Substitutions in a minibinder against dephospho-CoA kinase

The target was a dephospho-CoA kinase from the Terrabacteria group, the enzyme that completes coenzyme A synthesis. The site ran from a short strand, along a helix and through the following loop to the start of the next helix.

Target sequence: MTKTRGRRALALVGMPGAGKSVCAKHLESLGFFQFRFGGIVVREVLGRSWPLTPENERIVREELRAKDGMAAIAKQAIPVLREALEEHPNIVIDGLYSWSEYKLLRKELDAELIVVAVISERRVRYDRLARRKERPLSEDEAESRDYAEIEKLEKGGPIAIADFVLVNNGKRKKLIKKLDRLIEKLDFEPK

Starting minibinder, 63 residues in three helices: NEEEEELEEEIKGLSLEELIKRLLRVINVVVNYGGLLTKEEIAKGKSQMRVYARMIIKKIREQ

The predicted pose of the binder on its target:
């Protein structure tokens, strides 16, 4: 007998400024357990008894990838994700960016991986990034970040093959309504 | 303990602002990643929180 016929994980993907964090927070408020890939790096820093700093997190991330490749963090995440799927009816994955990580999860995770792309026009995203309160980005910085995420993090692949798309060129409330309709359509259990 | 003493020596020269930023980072990790962390890893995070809080209080008292 299969043990996880109804097990599903929702992965949010999208370029900076598209609205993924709004979606993730909303799903969390609906009872989704948010699995953050960045937690794998933080665990390793703490396991080494190192202070939690951006520099130590960068060192660990680079070491893991040098040892096990672009899917290194996903390799370590899989057993933790399996445990989370046993404990939580609804999971949203945050921080799954790399094509290599997507392929590994698709192959090794014994759950349905539903990819939801949050898509906004580039001009709209850059305007949001320029106007945000924390670390506003110039147009040149936003473009540089897009290039780095595509080239260094392999981010384009999961977005390109998303199972569902949420277009977000307007207000936050409209995005949330679209997300609610998608969740209802997919028949995710509340809680 | 030895890990706390090592951290204390490492952060001695940080400004009050830098100490507060580091404390907030560790708090954020324990709160938002706690479901991913083992009890031992959470304890290490809390240990770092204590060291930062102690140093912040010390710097405030020295002003």
């Amino acid at each position: 007998m299969t043990k996880t016929r109804g097990r599903r994980a929702l992965a949010l993907v999208g370029m900076p400024g598209a609205g993924k964090s709004v979606c993730a927070k909303h799903l969390e408020s609906l009872g989704f357990f948010q699995f953050r890939f960045g937690g794998i790096v933080v665990r390793e820093v703490l396991g080494r008894s190192w202070p939690l700093t951006p520099e130590n997190e960068r060192i660990v991330r680079e070491e893991l990838r040098a040892k096990d490749g672009m899917a290194a963090i996903a390799k370590q995440a899989i057993p933790v994700l399996r445990e989370a799927l046993e404990e939580h009816p609804n999971i949203v994955i945050d921080g799954l960016y790399s094509w290599s990580e997507y392929k590994l999860l698709r192959k090794e995770l014994d759950a349905e991986l539903i990819v939801v792309a949050v898509i906004s026009e580039r001009r709209v995203r850059y305007d949001r990034l320029a106007r945000r309160k924390e670390r506003p980005l110039s147009e040149d910085e936003a473009e540089s970040r897009d290039y780095a995420e595509i080239e260094k993090l392999e981010k384009g692949g999961p977005i390109a093959i998303a199972d569902f798309v949420l277009v977000n060129n307007g207000k936050r409330k409209k995005l949330i309504k679209k997300l609610d309709r998608l969740i209802e359509k997919l028949d995710f259990e509340p809680k | 303990n030895e890990e706390e003493e090592e951290l204390e020596e490492e952060i001695k020269g940080l400004s009050l602002e830098e100490l507060i930023k580091r404390l907030l980072r560790v708090i954020n990790v324990v709160v938002n990643y706690g479901g991913l962390l083992t009890k031992e890893e959470i304890a290490k995070g809390k240990s770092q929180m204590r060291v930062y809080a102690r140093m912040i209080i010390k710097k405030i008292r020295e002003q």

All complexes here were modelled, so both the structures and the binding outcomes are predictions rather than measurements. Each trial made substitutions in the best binder so far, which I call the working design.

The first trial was Arg22Asp/Asn32Lys/Leu36Gln, all in binder helix 2. Arg22 had rested on target Thr53, Asn32 had made a backbone hydrogen bond with target Arg36, and Leu36 had lain against target Phe35 and Gly39. By the model's reckoning, the variant was a far weaker binder than the starting design. It could not be placed reliably on the target, so there were no new contacts to interpret, and no single substitution could be blamed.

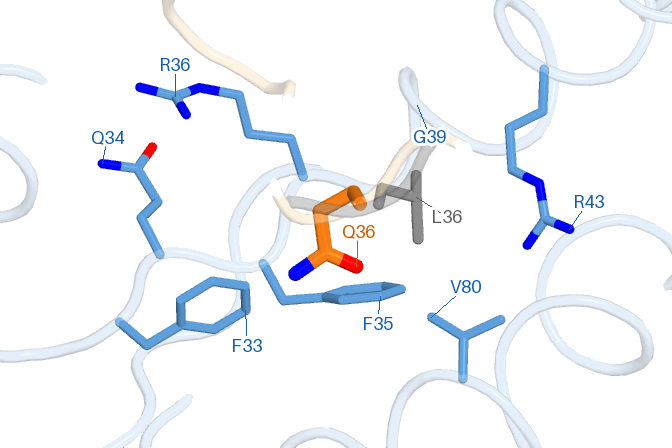
Leu36Gln overlaid on the earlier pose, with the old side chain gray, the new one orange, and target residues including Phe35, Arg36 and Gly39 blue. Each close-up shows one of several predicted models, with close polar atoms joined by dashes; the discussion ignores those that don't recur across predictions.

Leu19Asn changed a helix 2 residue that had no consistent contact with the target. Relative to the working design, it was predicted to bind far worse, and no dependable complex emerged. Interface contacts did not explain this. One possibility is that the leucine helped hold the binder's helices together, a job for which polar asparagine is poorly suited.

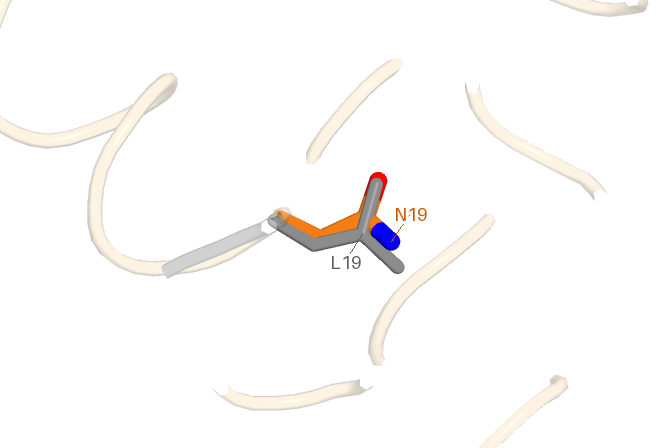
Leu19Asn overlaid on the earlier pose, with no target residue near enough to show.

Next came Arg22Leu/Val29Gly/Gln48Leu. Binder Arg22 had touched target Thr53, and Val29 had sat against target Val42 and Leu52. Gln48, in binder helix 3, had contacted target Pro51 and hydrogen bonded to the backbone of Trp50 and Leu52 on either side. Predicted binding came out far weaker than for the working design, with no trustworthy placement. Glycine offers no side chain for packing and leucine cannot replace an amide's hydrogen bonds, so either loss may have contributed.

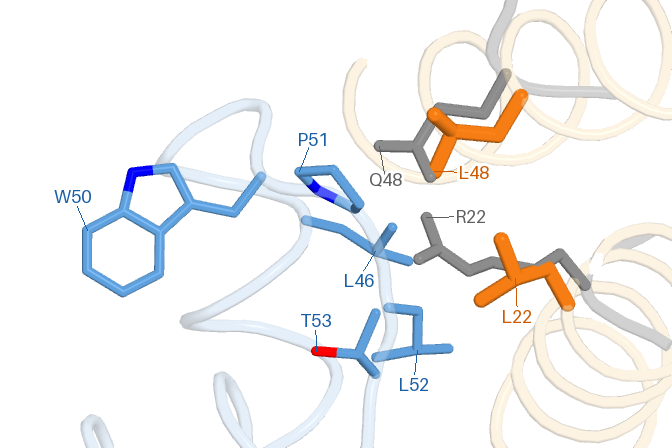
Gln48Leu and Arg22Leu beside target Trp50, Pro51, Leu52 and Thr53.

Leu36Trp enlarged the binder residue lying against target Phe35 and Gly39. The model rated this variant a stronger binder, and it became the working design. The tryptophan kept both contacts, reached target Ile40, Ala77 and Val80, and hydrogen bonded to the backbone of target Arg36. Its broad ring probably covered nonpolar surface that leucine could not reach.

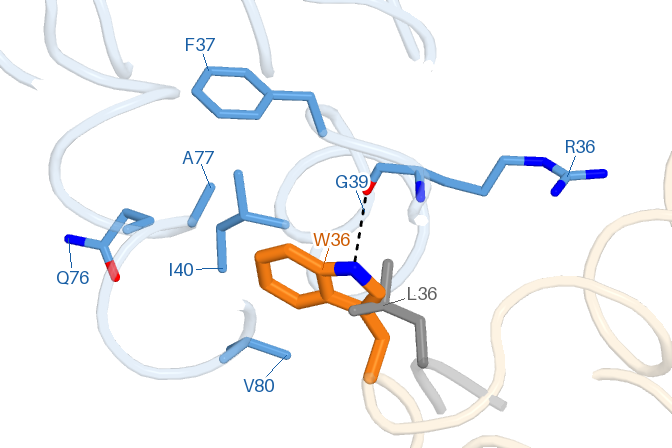
Leu36Trp among target Arg36, Gly39, Ile40, Ala77 and Val80.

Glu10Met/Arg25Tyr/Trp36Met replaced that tryptophan, along with helix 1 Glu10, which had grazed target Pro51, and helix 2 Arg25, which had formed a salt bridge with target Glu57. Relative to the working design, the variant was predicted to bind better, and all three substitutions were carried forward. Met10 settled against target Pro51, while Tyr25 lay across target Leu52, Thr53 and Pro54 and hydrogen bonded to Glu57. Met36 touched target Phe35, Arg36 and Gly39 but lacked tryptophan's reach. Better coverage of the target loop may have outweighed that loss, though the effects were not separated.

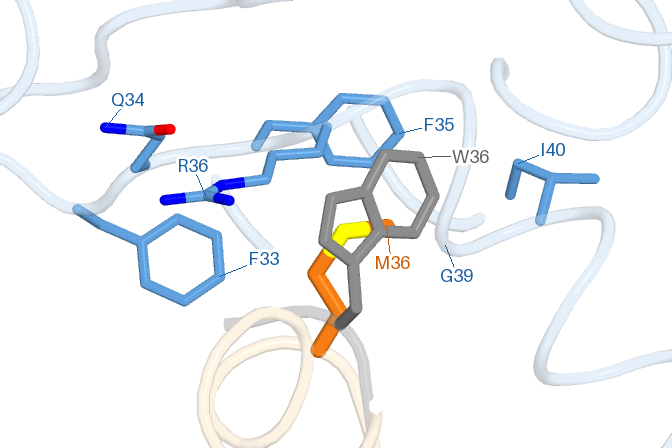
Trp36Met near target Phe35, Arg36 and Gly39, with the old binder overlaid on the new pose.

Gly35Pro altered a residue near the end of binder helix 2 that had only brushed target Phe33. Computed binding came out about equal to the working design, which was retained. Proline made fuller contact with that phenylalanine, but this apparently added little on its own.

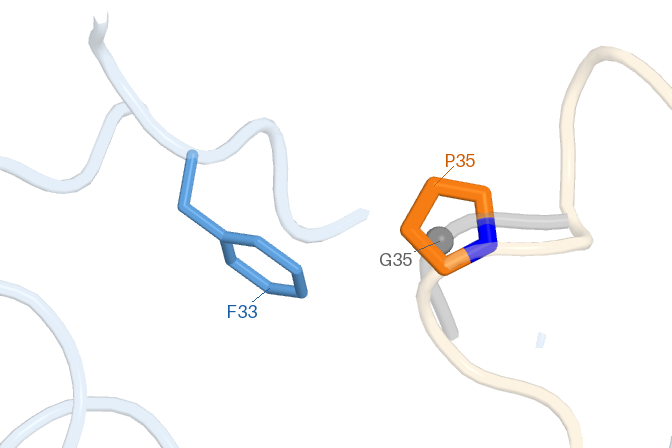
Gly35Pro beside target Phe33.

In Val29Met/Lys44Tyr/Gly45Trp, the valine had contacted target Val42 and Leu52. In binder helix 3, Lys44 had leaned on target Leu46 and hydrogen bonded to its backbone and to target Ser49, while Gly45 had scarcely reached Leu46. The model judged the variant a far weaker binder than the working design. Tyr44 still engaged target Leu46 and Ser49, and Trp45 met target Leu52. However, Met29 lost target Val42, binder Val26 lost target Leu52, and binder Glu3 lost target Ser49. The added bulk may have crowded out existing contacts.

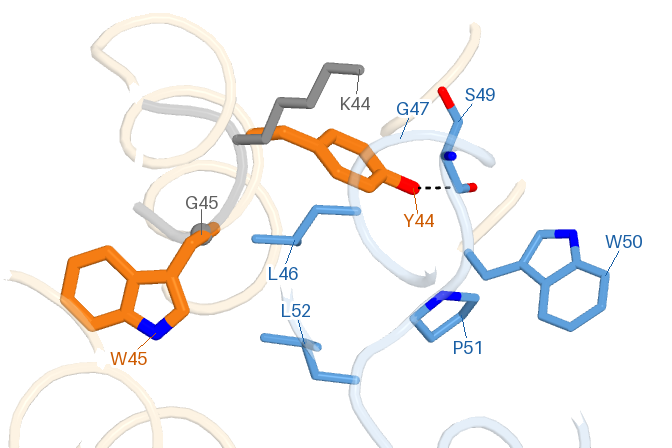
Lys44Tyr and Gly45Trp near target Leu46, Ser49 and Leu52.

Glu41Asp shortened a helix 3 residue that had touched target Arg43 and Leu46 and formed a salt bridge with the arginine. It was predicted to bind about the same as the working design and was not kept. Aspartate retained only the leucine contact, which suggested that the salt bridge mattered little, although a new backbone hydrogen bond between binder Met36 and target Arg43 may have compensated.

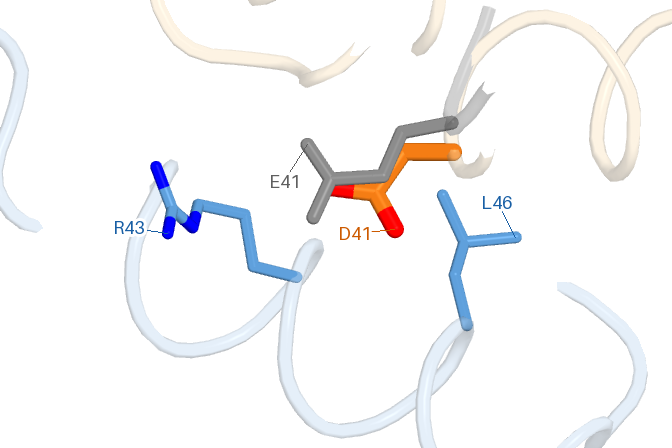
Glu41Asp with target Arg43 and Leu46.

Leu7Val/Tyr25His/Met36Gln changed the binder's leucine on target Pro51, its tyrosine on target Leu52 through Pro54 and Glu57, and its methionine on target Phe35, Arg36 and Gly39. Predicted binding came out about level, leaving the working design unchanged. Val7 kept only marginal contact, and His25 lost target Leu52 while preserving the bond to Glu57. Gln36 gave up target Gly39 but hydrogen bonded to the backbone of target Arg36, possibly offsetting the reduced packing.

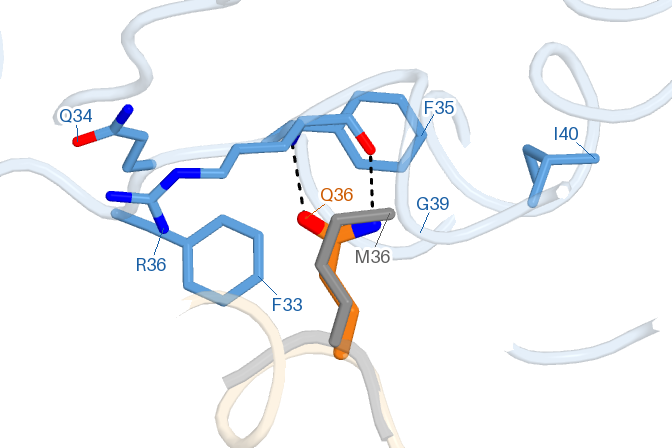
Met36Gln near target Phe35, Arg36 and Gly39.

In Asn32Tyr/Lys44Gln/Gln48Met, the asparagine had been in only light contact with target Arg36. Binder Lys44 had hydrogen bonded to target Leu46 and Ser49, and Gln48 to target Trp50 and Leu52. According to the model, this was a far weaker binder than the working design. No reliable arrangement was found. Losing the Gln48 amide again was a plausible cause, but the other substitutions could not be excluded.

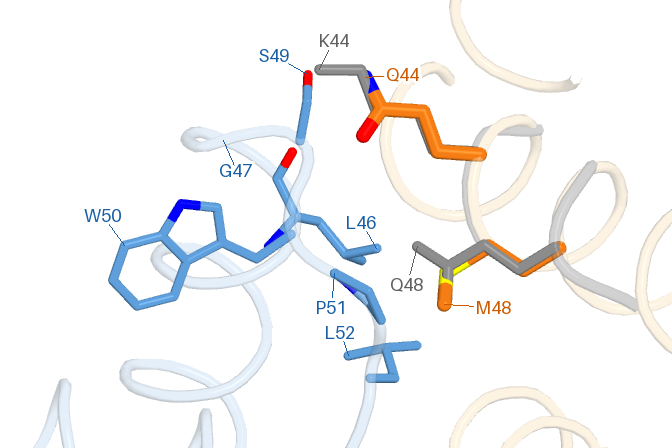
Gln48Met and Lys44Gln overlaid on the earlier pose near target Leu46, Ser49, Trp50 and Leu52.

Gln48Lys changed only the binder glutamine that had touched target Pro51 and bonded to the flanking backbone. Relative to the working design, its computed binding was far worse. Lysine rested on target Leu52 without those hydrogen bonds, and binder Lys44 lost its bond to target Ser49. An amide can both donate and accept hydrogen bonds, whereas charged lysine only donates, which likely made glutamine the better partner for exposed backbone.

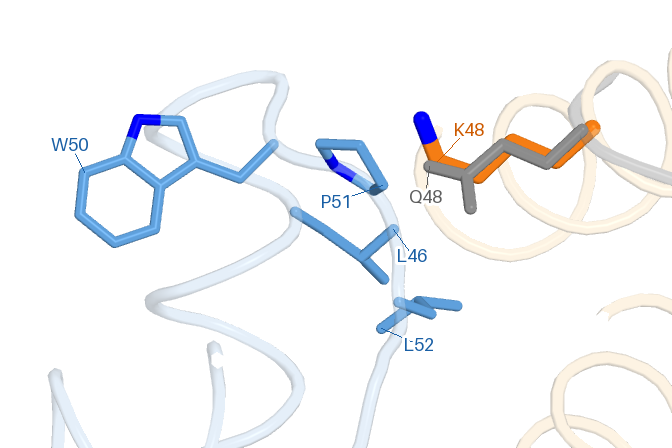
Gln48Lys beside target Trp50, Pro51 and Leu52.

Glu3Gly/Asn32Gly/Gly45His replaced a helix 1 glutamate hydrogen bonded to target Ser49, plus the residues skimming target Arg36 and Leu46, respectively. Modelled binding came out weaker than for the working design. Gly3 made no lasting contact, Gly32 formed a backbone hydrogen bond with target Arg36, and His45 touched target Leu52. The lost serine bond, helices loosened by glycine, or bulk at binder position 45 could each have contributed.

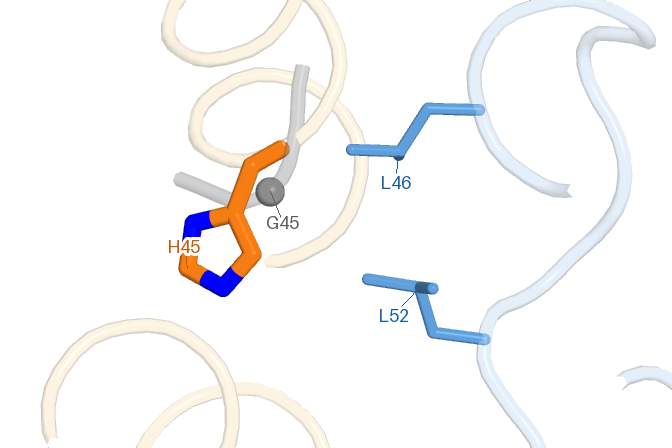
Gly45His with target Leu46 and Leu52.

In Gly35Pro/Met36Gln/Glu41Tyr, the glycine had grazed target Phe33, the methionine had covered target Phe35, Arg36 and Gly39, and the glutamate had paired with target Arg43 and touched Leu46. By the model's reckoning, the variant was a stronger binder, and it became the working design. Pro35 sat against target Phe33, Gln36 bonded to the backbone of target Arg36, and Tyr41 lay on target Arg43 and Leu46. The salt bridge disappeared, as did the hydrogen bonds of binder Lys44. An aromatic ring can pack well against arginine and leucine, and the other two substitutions had appeared in trials with little net effect. Tyr41 was therefore a plausible contributor, but it was never tested alone.

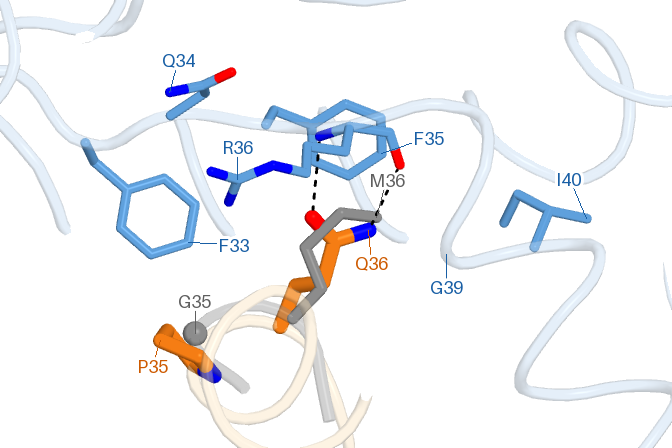
Met36Gln and Gly35Pro near target Phe33, Phe35 and Arg36.

Met10Phe/Tyr25Gln/Leu37Met changed the methionine on target Pro51, the tyrosine spanning target Leu52 through Pro54 and Glu57, and a binder loop leucine on target Arg43. Relative to the new working design, it was predicted to bind worse. Phe10 kept its proline contact and Met37 shifted to target Val42 and Leu46, but Gln25 only just reached target Pro54. Losing the tyrosine's broad packing and hydrogen bond seemed the likeliest explanation.

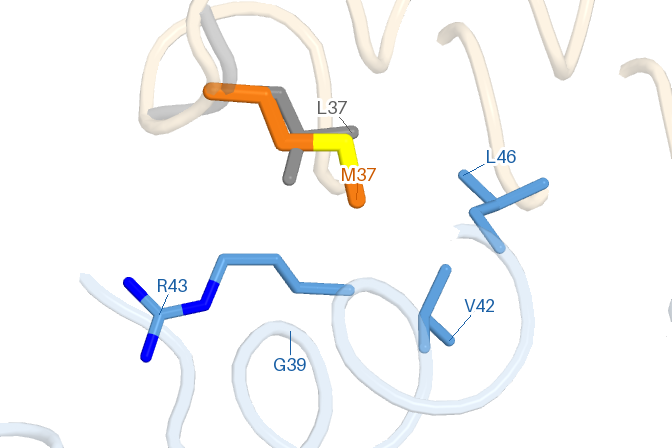
Leu37Met near target Val42, Arg43 and Leu46.

In Tyr33Gln/Tyr41Ala/Gln48Met, Tyr33 of binder helix 2 had covered target Arg36, Gly38, Gly39 and Val42. Tyr41 had rested on target Arg43 and Leu46, and Gln48 had bonded to the target loop's backbone. Predicted binding came out far weaker than for the working design. Gln33 retained only target Arg36, Ala41 retained only target Leu46, and Met48 moved to target Leu46 and Ser49. Glycines leave a helix surface open to a flat ring, so uncovering them probably compounded the lost backbone bonds.

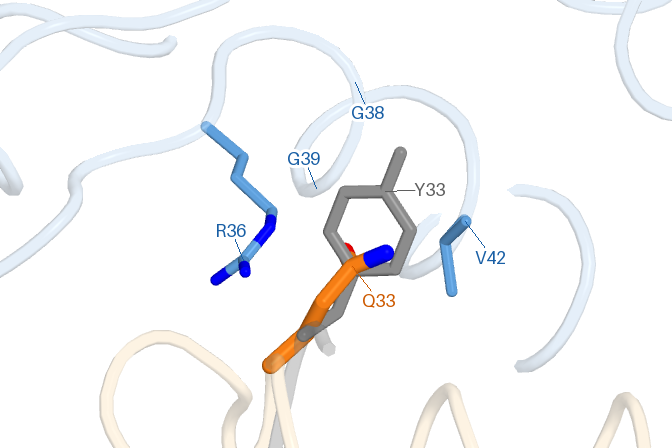
Tyr33Gln with target Arg36, Gly38, Gly39 and Val42.

Val29Ile/Tyr33Phe/Leu37Lys altered the valine on target Val42 and Leu52, the tyrosine over the target's glycine patch, and the leucine on target Arg43. The model made this a far weaker binder than the working design. Binder Ile29 and Phe33 kept their predecessors' partners, while Lys37 left target Arg43 for a salt bridge with target Glu87. Repulsion from the arginine, isoleucine's extra bulk or the missing hydroxyl might have mattered, but the contacts did not explain so large a drop.

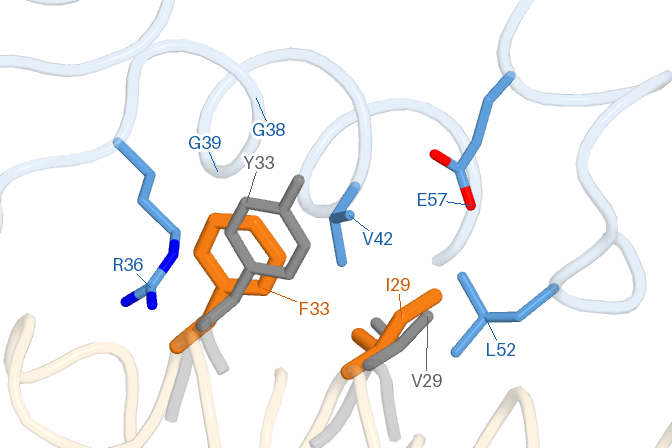
Tyr33Phe and Val29Ile near target Gly38, Gly39, Val42 and Leu52.

In Asn32Leu/Gln36Ile/Tyr52Arg, binder Asn32 and Gln36 had both hydrogen bonded with target Arg36, and Tyr52 in binder helix 3 had lightly touched target Pro51. Relative to the working design, the variant was predicted to bind far worse. Its position on the target was too uncertain to interpret, although isoleucine could not have supplied glutamine's side-chain hydrogen bonding.

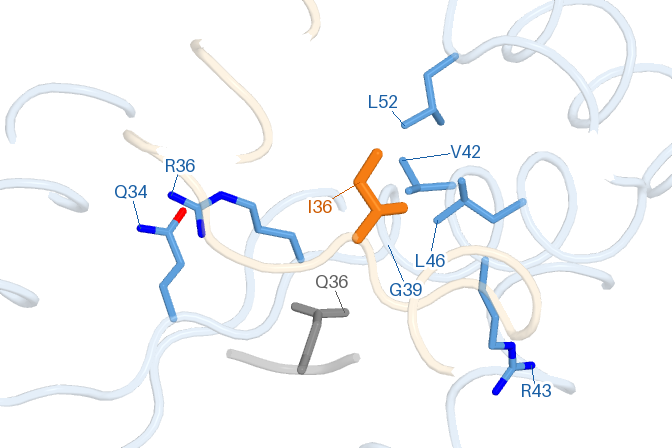
Gln36Ile overlaid on the earlier pose near target Gln34, Arg36 and Gly39.

The best design overall came from the Gly35Pro/Met36Gln/Glu41Tyr trial. It differed from the start by Glu10Met/Arg25Tyr/Gly35Pro/Leu36Gln/Glu41Tyr and was predicted to bind far better, with a confidently modelled interface.

Final sequence: NEEEEELEEMIKGLSLEELIKRLLYVINVVVNYGPQLTKEYIAKGKSQMRVYARMIIKKIREQ

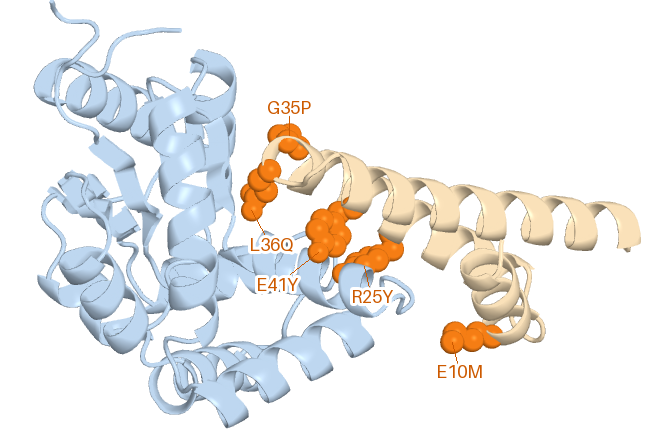
The final complex, with the target pale blue, the binder pale orange, and side chains that differ from the start as orange spheres.

For this target, the predictions favored glutamine at binder position 48, bonded to the backbone of target Trp50 and Leu52. Every variant lacking it fared far worse, including a single substitution. Around that anchor they favored Met10 on target Pro51, Tyr25 across the loop to target Glu57, compact Val29 against target Val42 and Leu52, Tyr33 over the target's glycines, and Leu37 and Tyr41 beside target Arg43, although these preferences all came from combined substitutions. Binder position 36 was more accommodating: tryptophan improved on leucine, and methionine and glutamine each appeared in improved designs, all in contact with target Phe35.

The predictions disfavored asparagine in place of binder Leu19, even though it lay outside the interface. They also went against the combinations that enlarged binder Gly45, replaced Asn32 or put lysine at position 37. Both starting salt bridges could be given up, and the favored binder relied on close packing and hydrogen bonds, particularly to the target's backbone.